# Mutating a minibinder against a DUF1310 family protein

The target was a DUF1310 family protein from Streptococcus iniae.

Target sequence: MLIAVGIVIGGHKLQEKREYDQMVEIVESKEAKLVFEKTIFNIEPKAFKDGAIIQKYEINKDSIKQNPMGGINVTLIINNDKTLKIYSLLNRESDGKLVEILSIILCK

Starting binder sequence: SDDDPERFEFDLPNGARLTIAVAGDTAMVRLEPDDGSPEEALRDPEVVEAARDAFRQVLPEVADEAVALFVANGGRPVQFQILD

Folding the sequences together gives this model.
């Protein structure tokens, strides 16, 4: 009884890790990097250059989650400043291209 | 998953079609105009008013804010994450 329960619980944890690792692979891919950079350049065309507001971004790996309607939710941290964030949904269009959909938080 | 999305589709003026898909606390919104771009369709106040009515039917607690942000973003696809 206890051994069978332990196996079921262990299987859930392993599957969750596989799913997370697959999402991280997509989020850290070259294709995703181009999508994130396109979004940032739409905000600030001279981003990453001397004098620009946006100097760097990094992926908040702890934010990576499956979206229940498909795609991957991920947060970008701007300038190592945890108060400066871009909330993103990465998804694939019907032609297989990765795109970013703006994600907006609303409070009731 | 227990949270299969529920899709709400609205025929708006000038042949535009608005889709709001809801799963749990998440809503995905897109606008398909008959001709031209979503931004051009949203320049018509009758289209915006019909979209607002659609948001009020599906997301009543956040409708006015959601439609304002959707319009400000040019009618591009957007996800709303709705928190208490």

All structures and binding outcomes described here were computed, not measured.

## E65->L/I82->E

Under E65->L/I82->E, the predicted interface became far weaker, and the starting design remained the baseline. The binder's helical E65 had rested against target L106, and I82, in strand 4, against target K108. The variant could not be placed reliably, so no new contacts explained the loss.

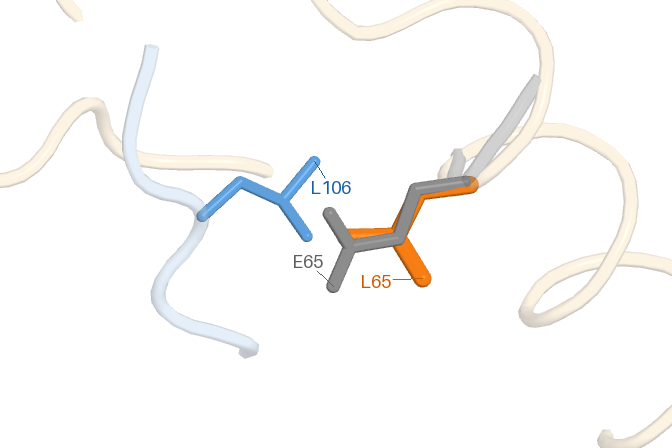
E65->L beside target L106, overlaid on the earlier pose, with the old side chain gray, the new one orange and the target blue. Each close-up shows one of several predicted models, with close polar atoms joined by dashes; some don't hold up in repeat predictions, and the text doesn't count them.

## A23->H/L69->A

A23->H/L69->A was modeled next and appeared to enhance binding, becoming the baseline. In strand 2, the larger histidine kept alanine's contact with target M69 and also reached the neighboring loop residue P68. The binder's shortened helix residue 69 still met target I104, although binder V78 lost target L102. Fuller coverage of the loop may have helped, but neither mutation was tested alone.

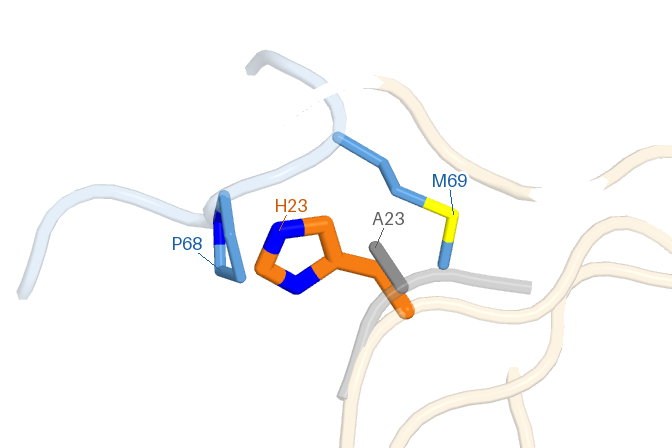
A23->H beside target P68 and M69.

## P5->L/D84->S

With P5->L/D84->S, predicted binding weakened. The binder's loop residue P5 had lain against target M69, whereas leucine only grazed target P68. At the binder's C-terminus, neutral serine gave up aspartate's salt bridge to target K108. These losses apparently outweighed a restored contact between binder V78 and target L102.

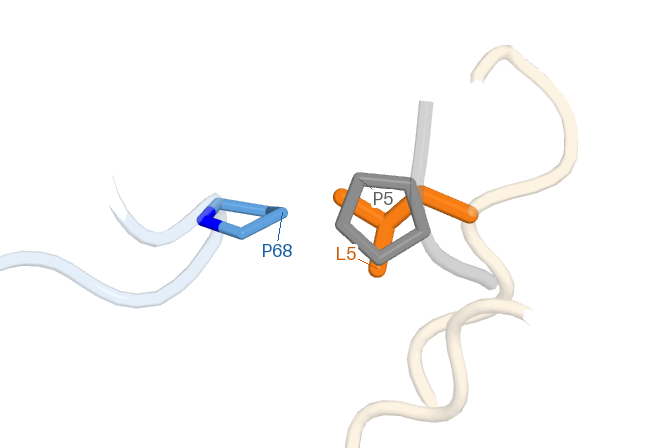
P5->L near target P68, with the old binder overlaid on the new pose.

## A21->V/E61->D/F80->L/I82->R

A21->V/E61->D/F80->L/I82->R was a large predicted regression, with no dependable placement on the target. In the baseline, binder A21 had skimmed target M69, binder F80 had covered target I104 and L106, and binder E61 and I82 had met target K108. Shortening the acid, removing the ring or putting a positive charge near the lysine could each have contributed.

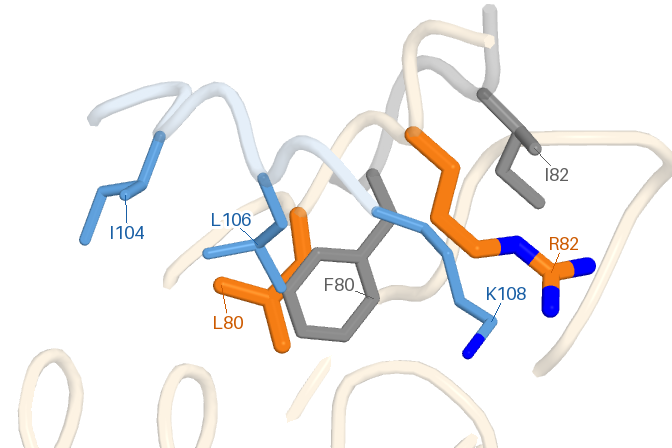
F80->L/I82->R with target I104, L106 and K108.

## Q81->E/L83->M

When Q81->E/L83->M was introduced, computed binding was essentially unchanged, and the baseline stayed. Both strand 4 positions kept their backbone hydrogen bonds, 81 to target I104 and L106, and 83 to target L106 and K108. Methionine contacted target I105 as leucine had. Glutamate lost glutamine's hydrogen bond to target S103, suggesting that this bond was dispensable.

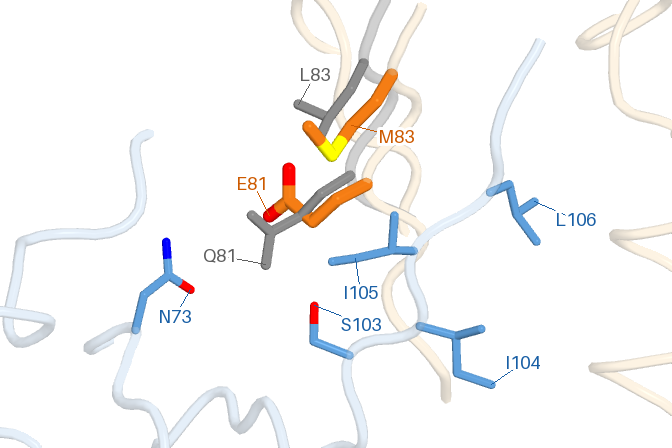
Q81->E/L83->M with target S103, I104, I105 and L106.

## V78->L/Q79->R

V78->L/Q79->R was predicted to underperform the baseline by a wide margin. In strand 4, binder Q79 had hydrogen-bonded to target N67, N73 and S103. Arginine kept the serine bond and backbone pairing but lost the asparagines and target L89. An amide both donates and accepts hydrogen bonds, whereas arginine's side chain only donates, which may explain the poorer fit.

Binder L78 gained target L102 and binder P77 gained target I101, while binder T26 and Q81 lost their respective links to target M69 and S103.

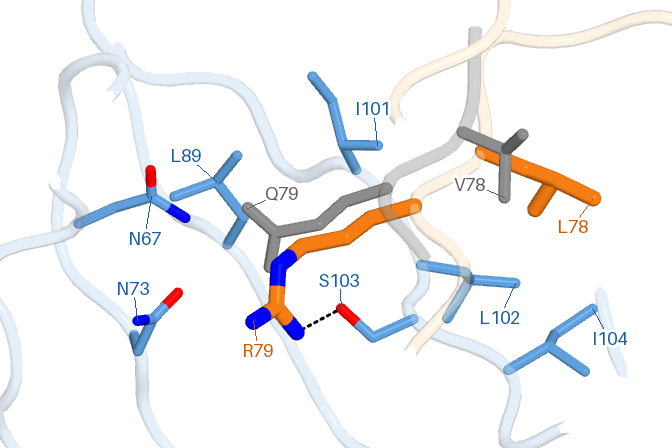
V78->L/Q79->R with target N67, N73, L89, L102, S103 and I104.

## E61->D/I82->A

Under E61->D/I82->A, the modeled interface became weaker. The binder's loop residue E61 had formed a salt bridge with target K108, but aspartate, one methylene shorter, made no lasting target contact. Binder A82 still touched that lysine, and binder D25 gained a salt bridge to it. The substitute bridge apparently did not compensate for the shortened side chains.

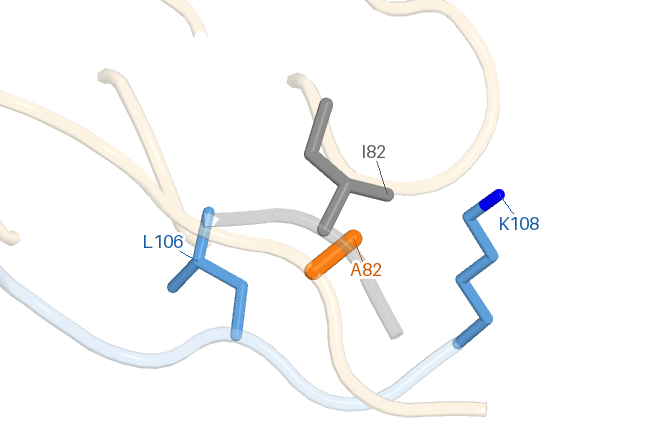
I82->A with target L106 and K108.

## H23->F/T26->W/E61->Y/N73->L

In the model, H23->F/T26->W/E61->Y/N73->L appeared to impair binding. Binder F23 still met target P68 and M69, and binder W26, in strand 3, still met the methionine. Binder Y61 touched target K108 without a salt bridge, and the binder's helix position 73 stayed peripheral. Binder M28 also lost target L89, and binder Q81 its bond to target S103. The added hydrophobic surface thus found no substantial new partner.

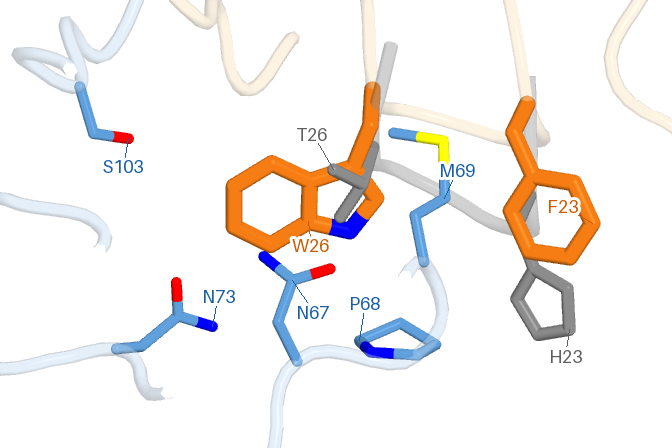
H23->F/T26->W with target N67, P68 and M69.

## M28->Q/L83->E

With M28->Q/L83->E, predicted binding improved greatly, and this variant became the baseline. In strand 3, binder Q28 kept target M69 but lost target L89. Binder E83 retained leucine's backbone pairing and contact with target I105, while binder Q81 lost its bond to target S103.

These contacts did not explain the gain. An acid near target K108 might have been electrostatically favorable, but it formed no salt bridge, and the two mutations were not separated.

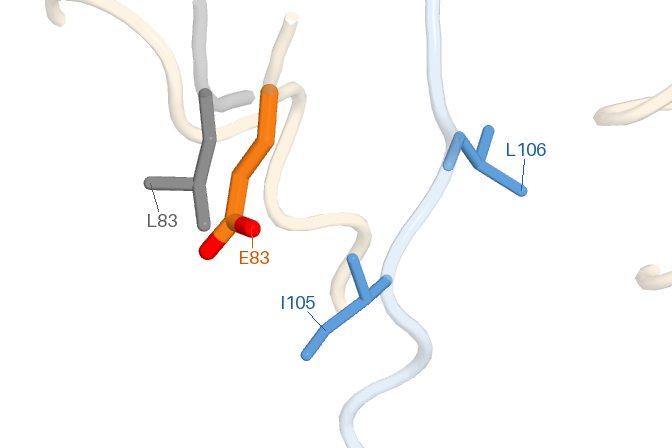
L83->E with target I105 and L106.

## Q28->W/V78->Y

Q28->W/V78->Y fell far short of the baseline in the predictions. Binder Q28 had contacted target M69, and binder V78 target I104. No trustworthy arrangement emerged for the variant, so crowding by the large aromatic rings remained only a plausible explanation.

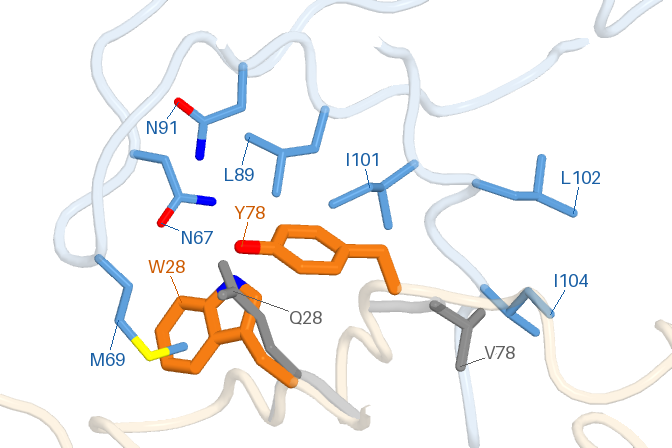
Q28->W/V78->Y overlaid on the earlier pose, with target M69, L89, I101, L102 and I104.

## H23->D/D84->S

When H23->D/D84->S was introduced, predicted binding was weakened. Binder D23 kept target M69 but no longer reached target P68. Binder D84 only brushed target K108 in this baseline, and serine made no persistent contact at all. Losing the histidine ring against the proline was a possible cost, although D84->S had also appeared in an earlier setback.

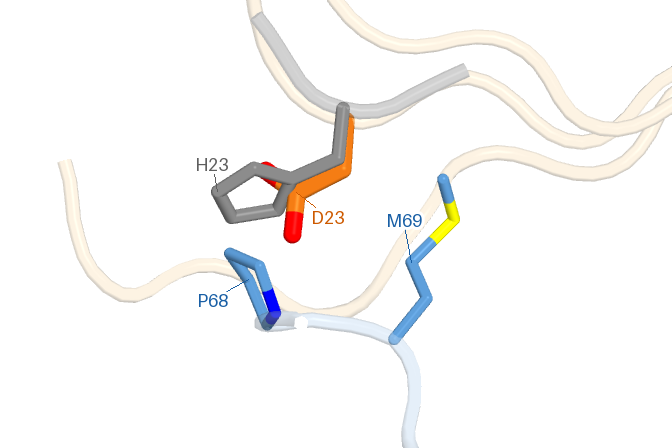
H23->D with target P68 and M69.

## A27->P/F80->R/E83->T/D84->E

A27->P/F80->R/E83->T/D84->E was computed to perform far below the baseline, and the binder sat differently on the target. Binder positions 80, 83 and 84 all disengaged, giving up the ring's contacts with target I104 and L106 and the backbone pairing at 83. Binder position 27, formerly at the fringe of target M69, now met target I101 and L102 and the backbone of S103. Proline within strand 3, or a charge facing hydrophobic residues, could have disfavored the earlier arrangement.

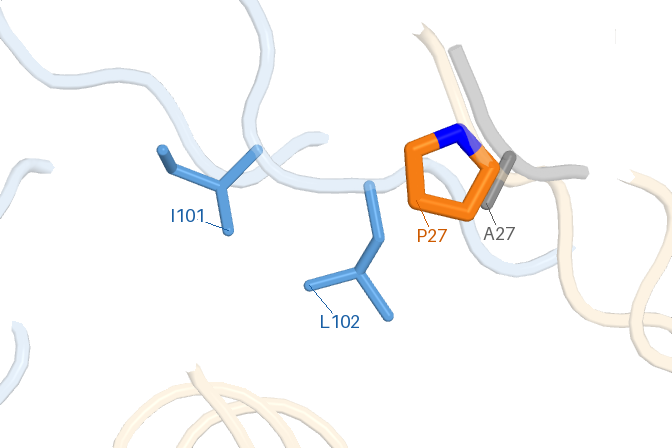
A27->P with target I101 and L102, the old binder overlaid on the new pose.

## F80->Y/D84->E

Under F80->Y/D84->E, the interface was predicted to weaken. Binder Y80 covered target I104 and L106 as phenylalanine had, and the longer E84 gained a salt bridge to target K108, so the contacts offered no clear cause. One possibility was the cost of placing a hydroxyl against a nonpolar patch.

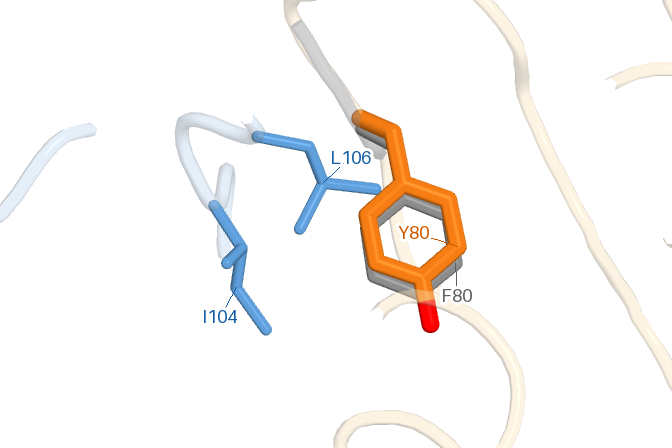
F80->Y with target I104 and L106.

## Q79->L/I82->L

Modeling Q79->L/I82->L suggested severely impaired binding and yielded no reliable complex. Leucine's side chain could not supply the hydrogen bonds that binder Q79 had made to target N67, N73 and S103. Beside target K108, binder position 82 also lost the beta-branching that generally favors strands. Either change might have unsettled strand 4.

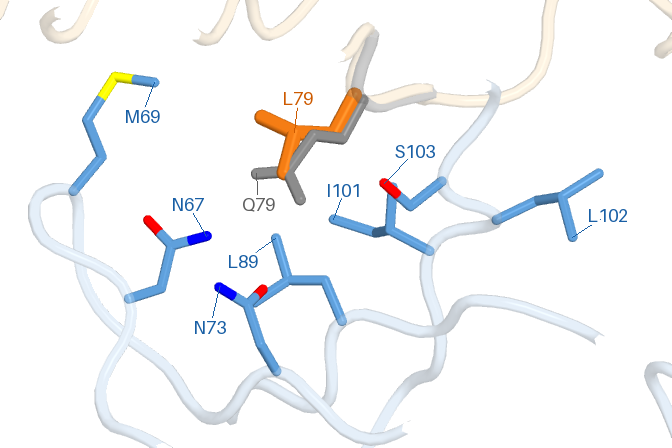
Q79->L overlaid on the earlier pose, with target N67, N73, L89 and S103.

## A21->W/Q28->Y/V62->M/E83->M

With A21->W/Q28->Y/V62->M/E83->M, computed binding weakened sharply. Binder W21 settled against target M69, binder Y28 added target L89 and I101, and the binder's loop residue M62 added target C107. Binder M83 kept glutamate's contacts without its charge. Meanwhile binder E61 lost target K108, salt bridge included, and binder Q79 fitted less closely against target S103. The extra nonpolar contact apparently could not offset these changes.

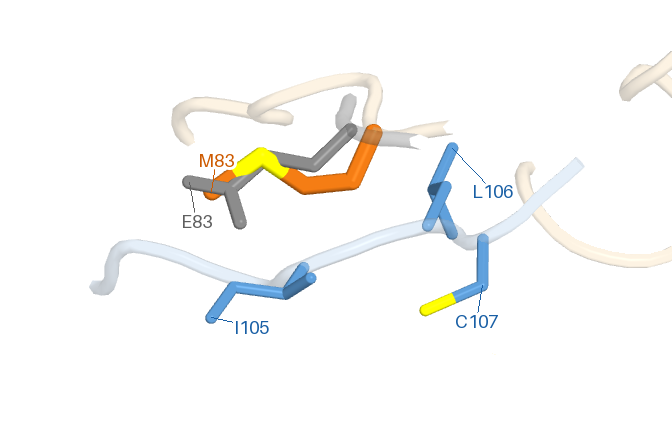
E83->M with target I105, L106 and C107.

## E61->F/D84->K

E61->F/D84->K marked a steep predicted decline from the baseline. Phenylalanine abolished the salt bridge from binder position 61 to target K108, and both new side chains made only glancing contact with that lysine. Removing two acids and adding a base probably made this end of the binder less hospitable to a positive charge.

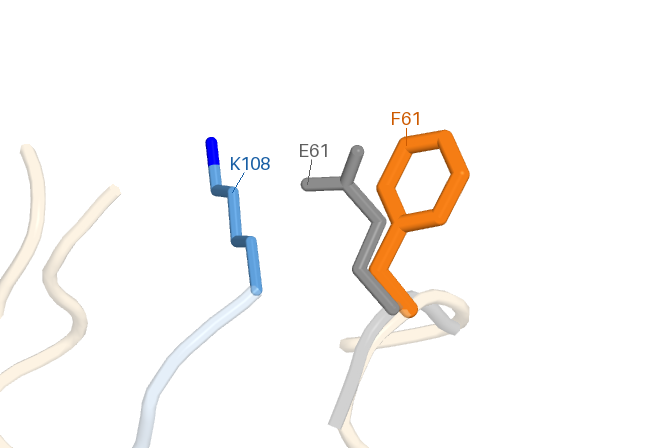
E61->F beside target K108.

## N73->Y/P77->I/V78->A/E83->Q

When N73->Y/P77->I/V78->A/E83->Q was introduced, modeled binding was greatly weakened. Binder Y73 gained a firmer contact with target L102, and the binder's loop position 77 kept target I101, but the small A78 lost target I104. Binder Q83 preserved glutamate's contacts while removing its charge. Both the lost hydrophobic contact and the lost charge were candidate causes.

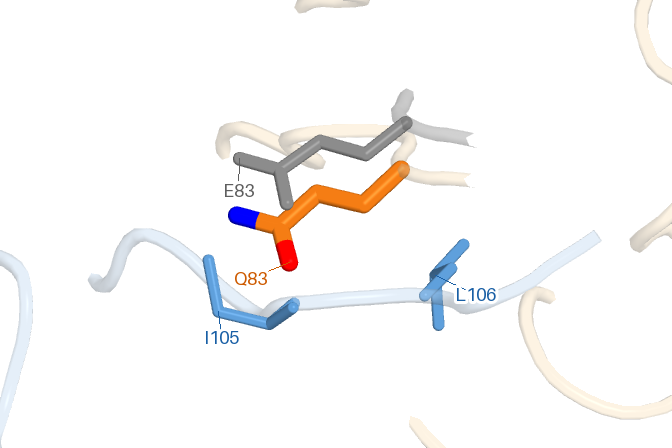
E83->Q with target I105 and L106.

## P5->I/A21->R/Q28->I/V78->I

P5->I/A21->R/Q28->I/V78->I was predicted to outperform the baseline and replaced it. In strand 2, binder R21 lay against target M69 and hydrogen-bonded to its backbone, where alanine had hardly reached. Binder I5 and I28 also contacted that methionine, the latter regaining target L89, and binder I78 kept target I104.

Elsewhere, binder Q81 recovered its bond to target S103, and binder V62 lost target K108. A snugger enclosure of the methionine may have helped, although no single mutation could be credited.

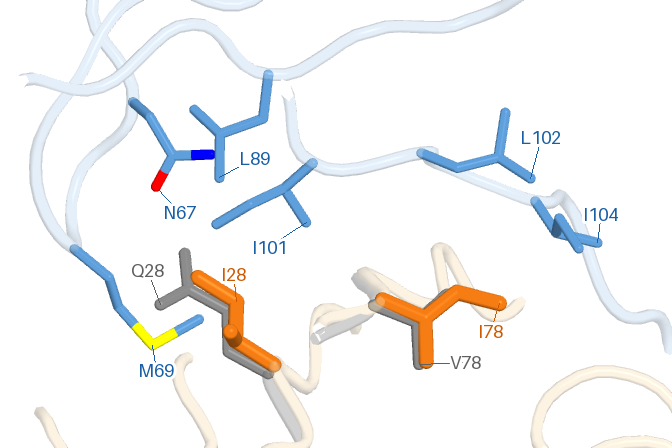
Q28->I/V78->I with target M69, L89, I101, L102 and I104.

## I5->P/R21->A/H23->D/E61->D

Under I5->P/R21->A/H23->D/E61->D, the predicted interface became far weaker, and the baseline stood. Binder P5 still met target M69, and binder D23 this time touched both target P68 and M69. However, binder A21 lost the hydrogen bond to the methionine's backbone, binder D61 touched target K108 without a salt bridge, and binder Q81 lost target I105. The missing polar interactions were plausible contributors.

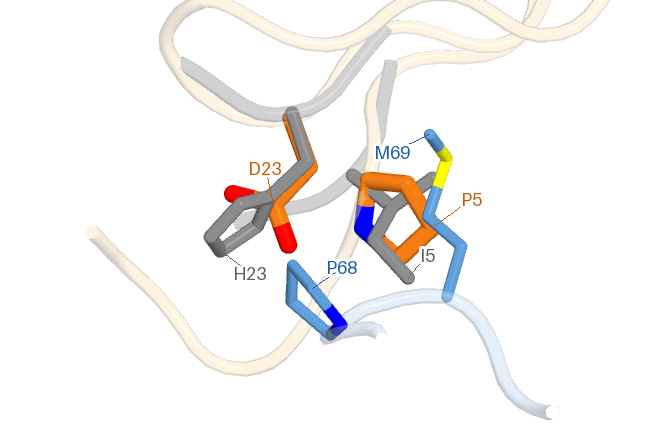
I5->P/H23->D with target P68 and M69.

## The final design

The best design came from carrying forward A23->H/L69->A, then M28->Q/L83->E, then P5->I/A21->R/Q28->I/V78->I. Its predicted binding was far better than that of the start, and its interface was modeled with confidence.

Final binder sequence: SDDDIERFEFDLPNGARLTIRVHGDTAIVRLEPDDGSPEEALRDPEVVEAARDAFRQVLPEVADEAVAAFVANGGRPIQFQIED

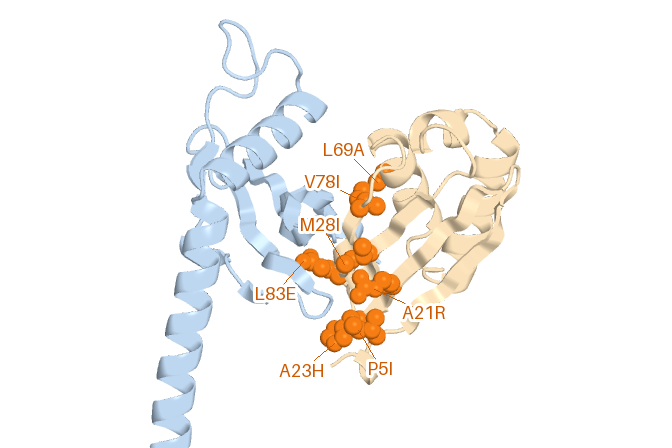
The final complex, with the target pale blue, the binder pale orange and side chains that differ from the start as orange spheres.

## What the predictions favored

The predictions favored a binder whose strand 4 paired with the target backbone from L102 to K108, through binder positions 79, 81 and 83. Because mutations always came in groups, the side-chain preferences were inferences. Along that strand, they pointed to glutamine at 79 for target N67, N73 and S103, phenylalanine at 80 for target I104 and L106, valine or isoleucine at 78, and isoleucine at 82. Binder position 81 tolerated glutamate.

Around target P68 and M69, the favored binder combined H23, a long hydrogen-bond donor in R21, and compact I5, T26 and I28. Glutamine was also accepted at 28. Near target K108, the predictions favored an acidic binder surface, with E61 long enough for a salt bridge, supported by E83 and D84.

The changes to avoid were those that accompanied weaker predicted binding: replacing binder E61, Q79, F80, I82 or D84, exchanging H23 or E83 once in place, and putting large aromatics at binder position 28 or 78. Added hydrophobic contact was not favored when it came at the expense of the hydrogen bonds from binder Q79 or the salt bridge from binder E61.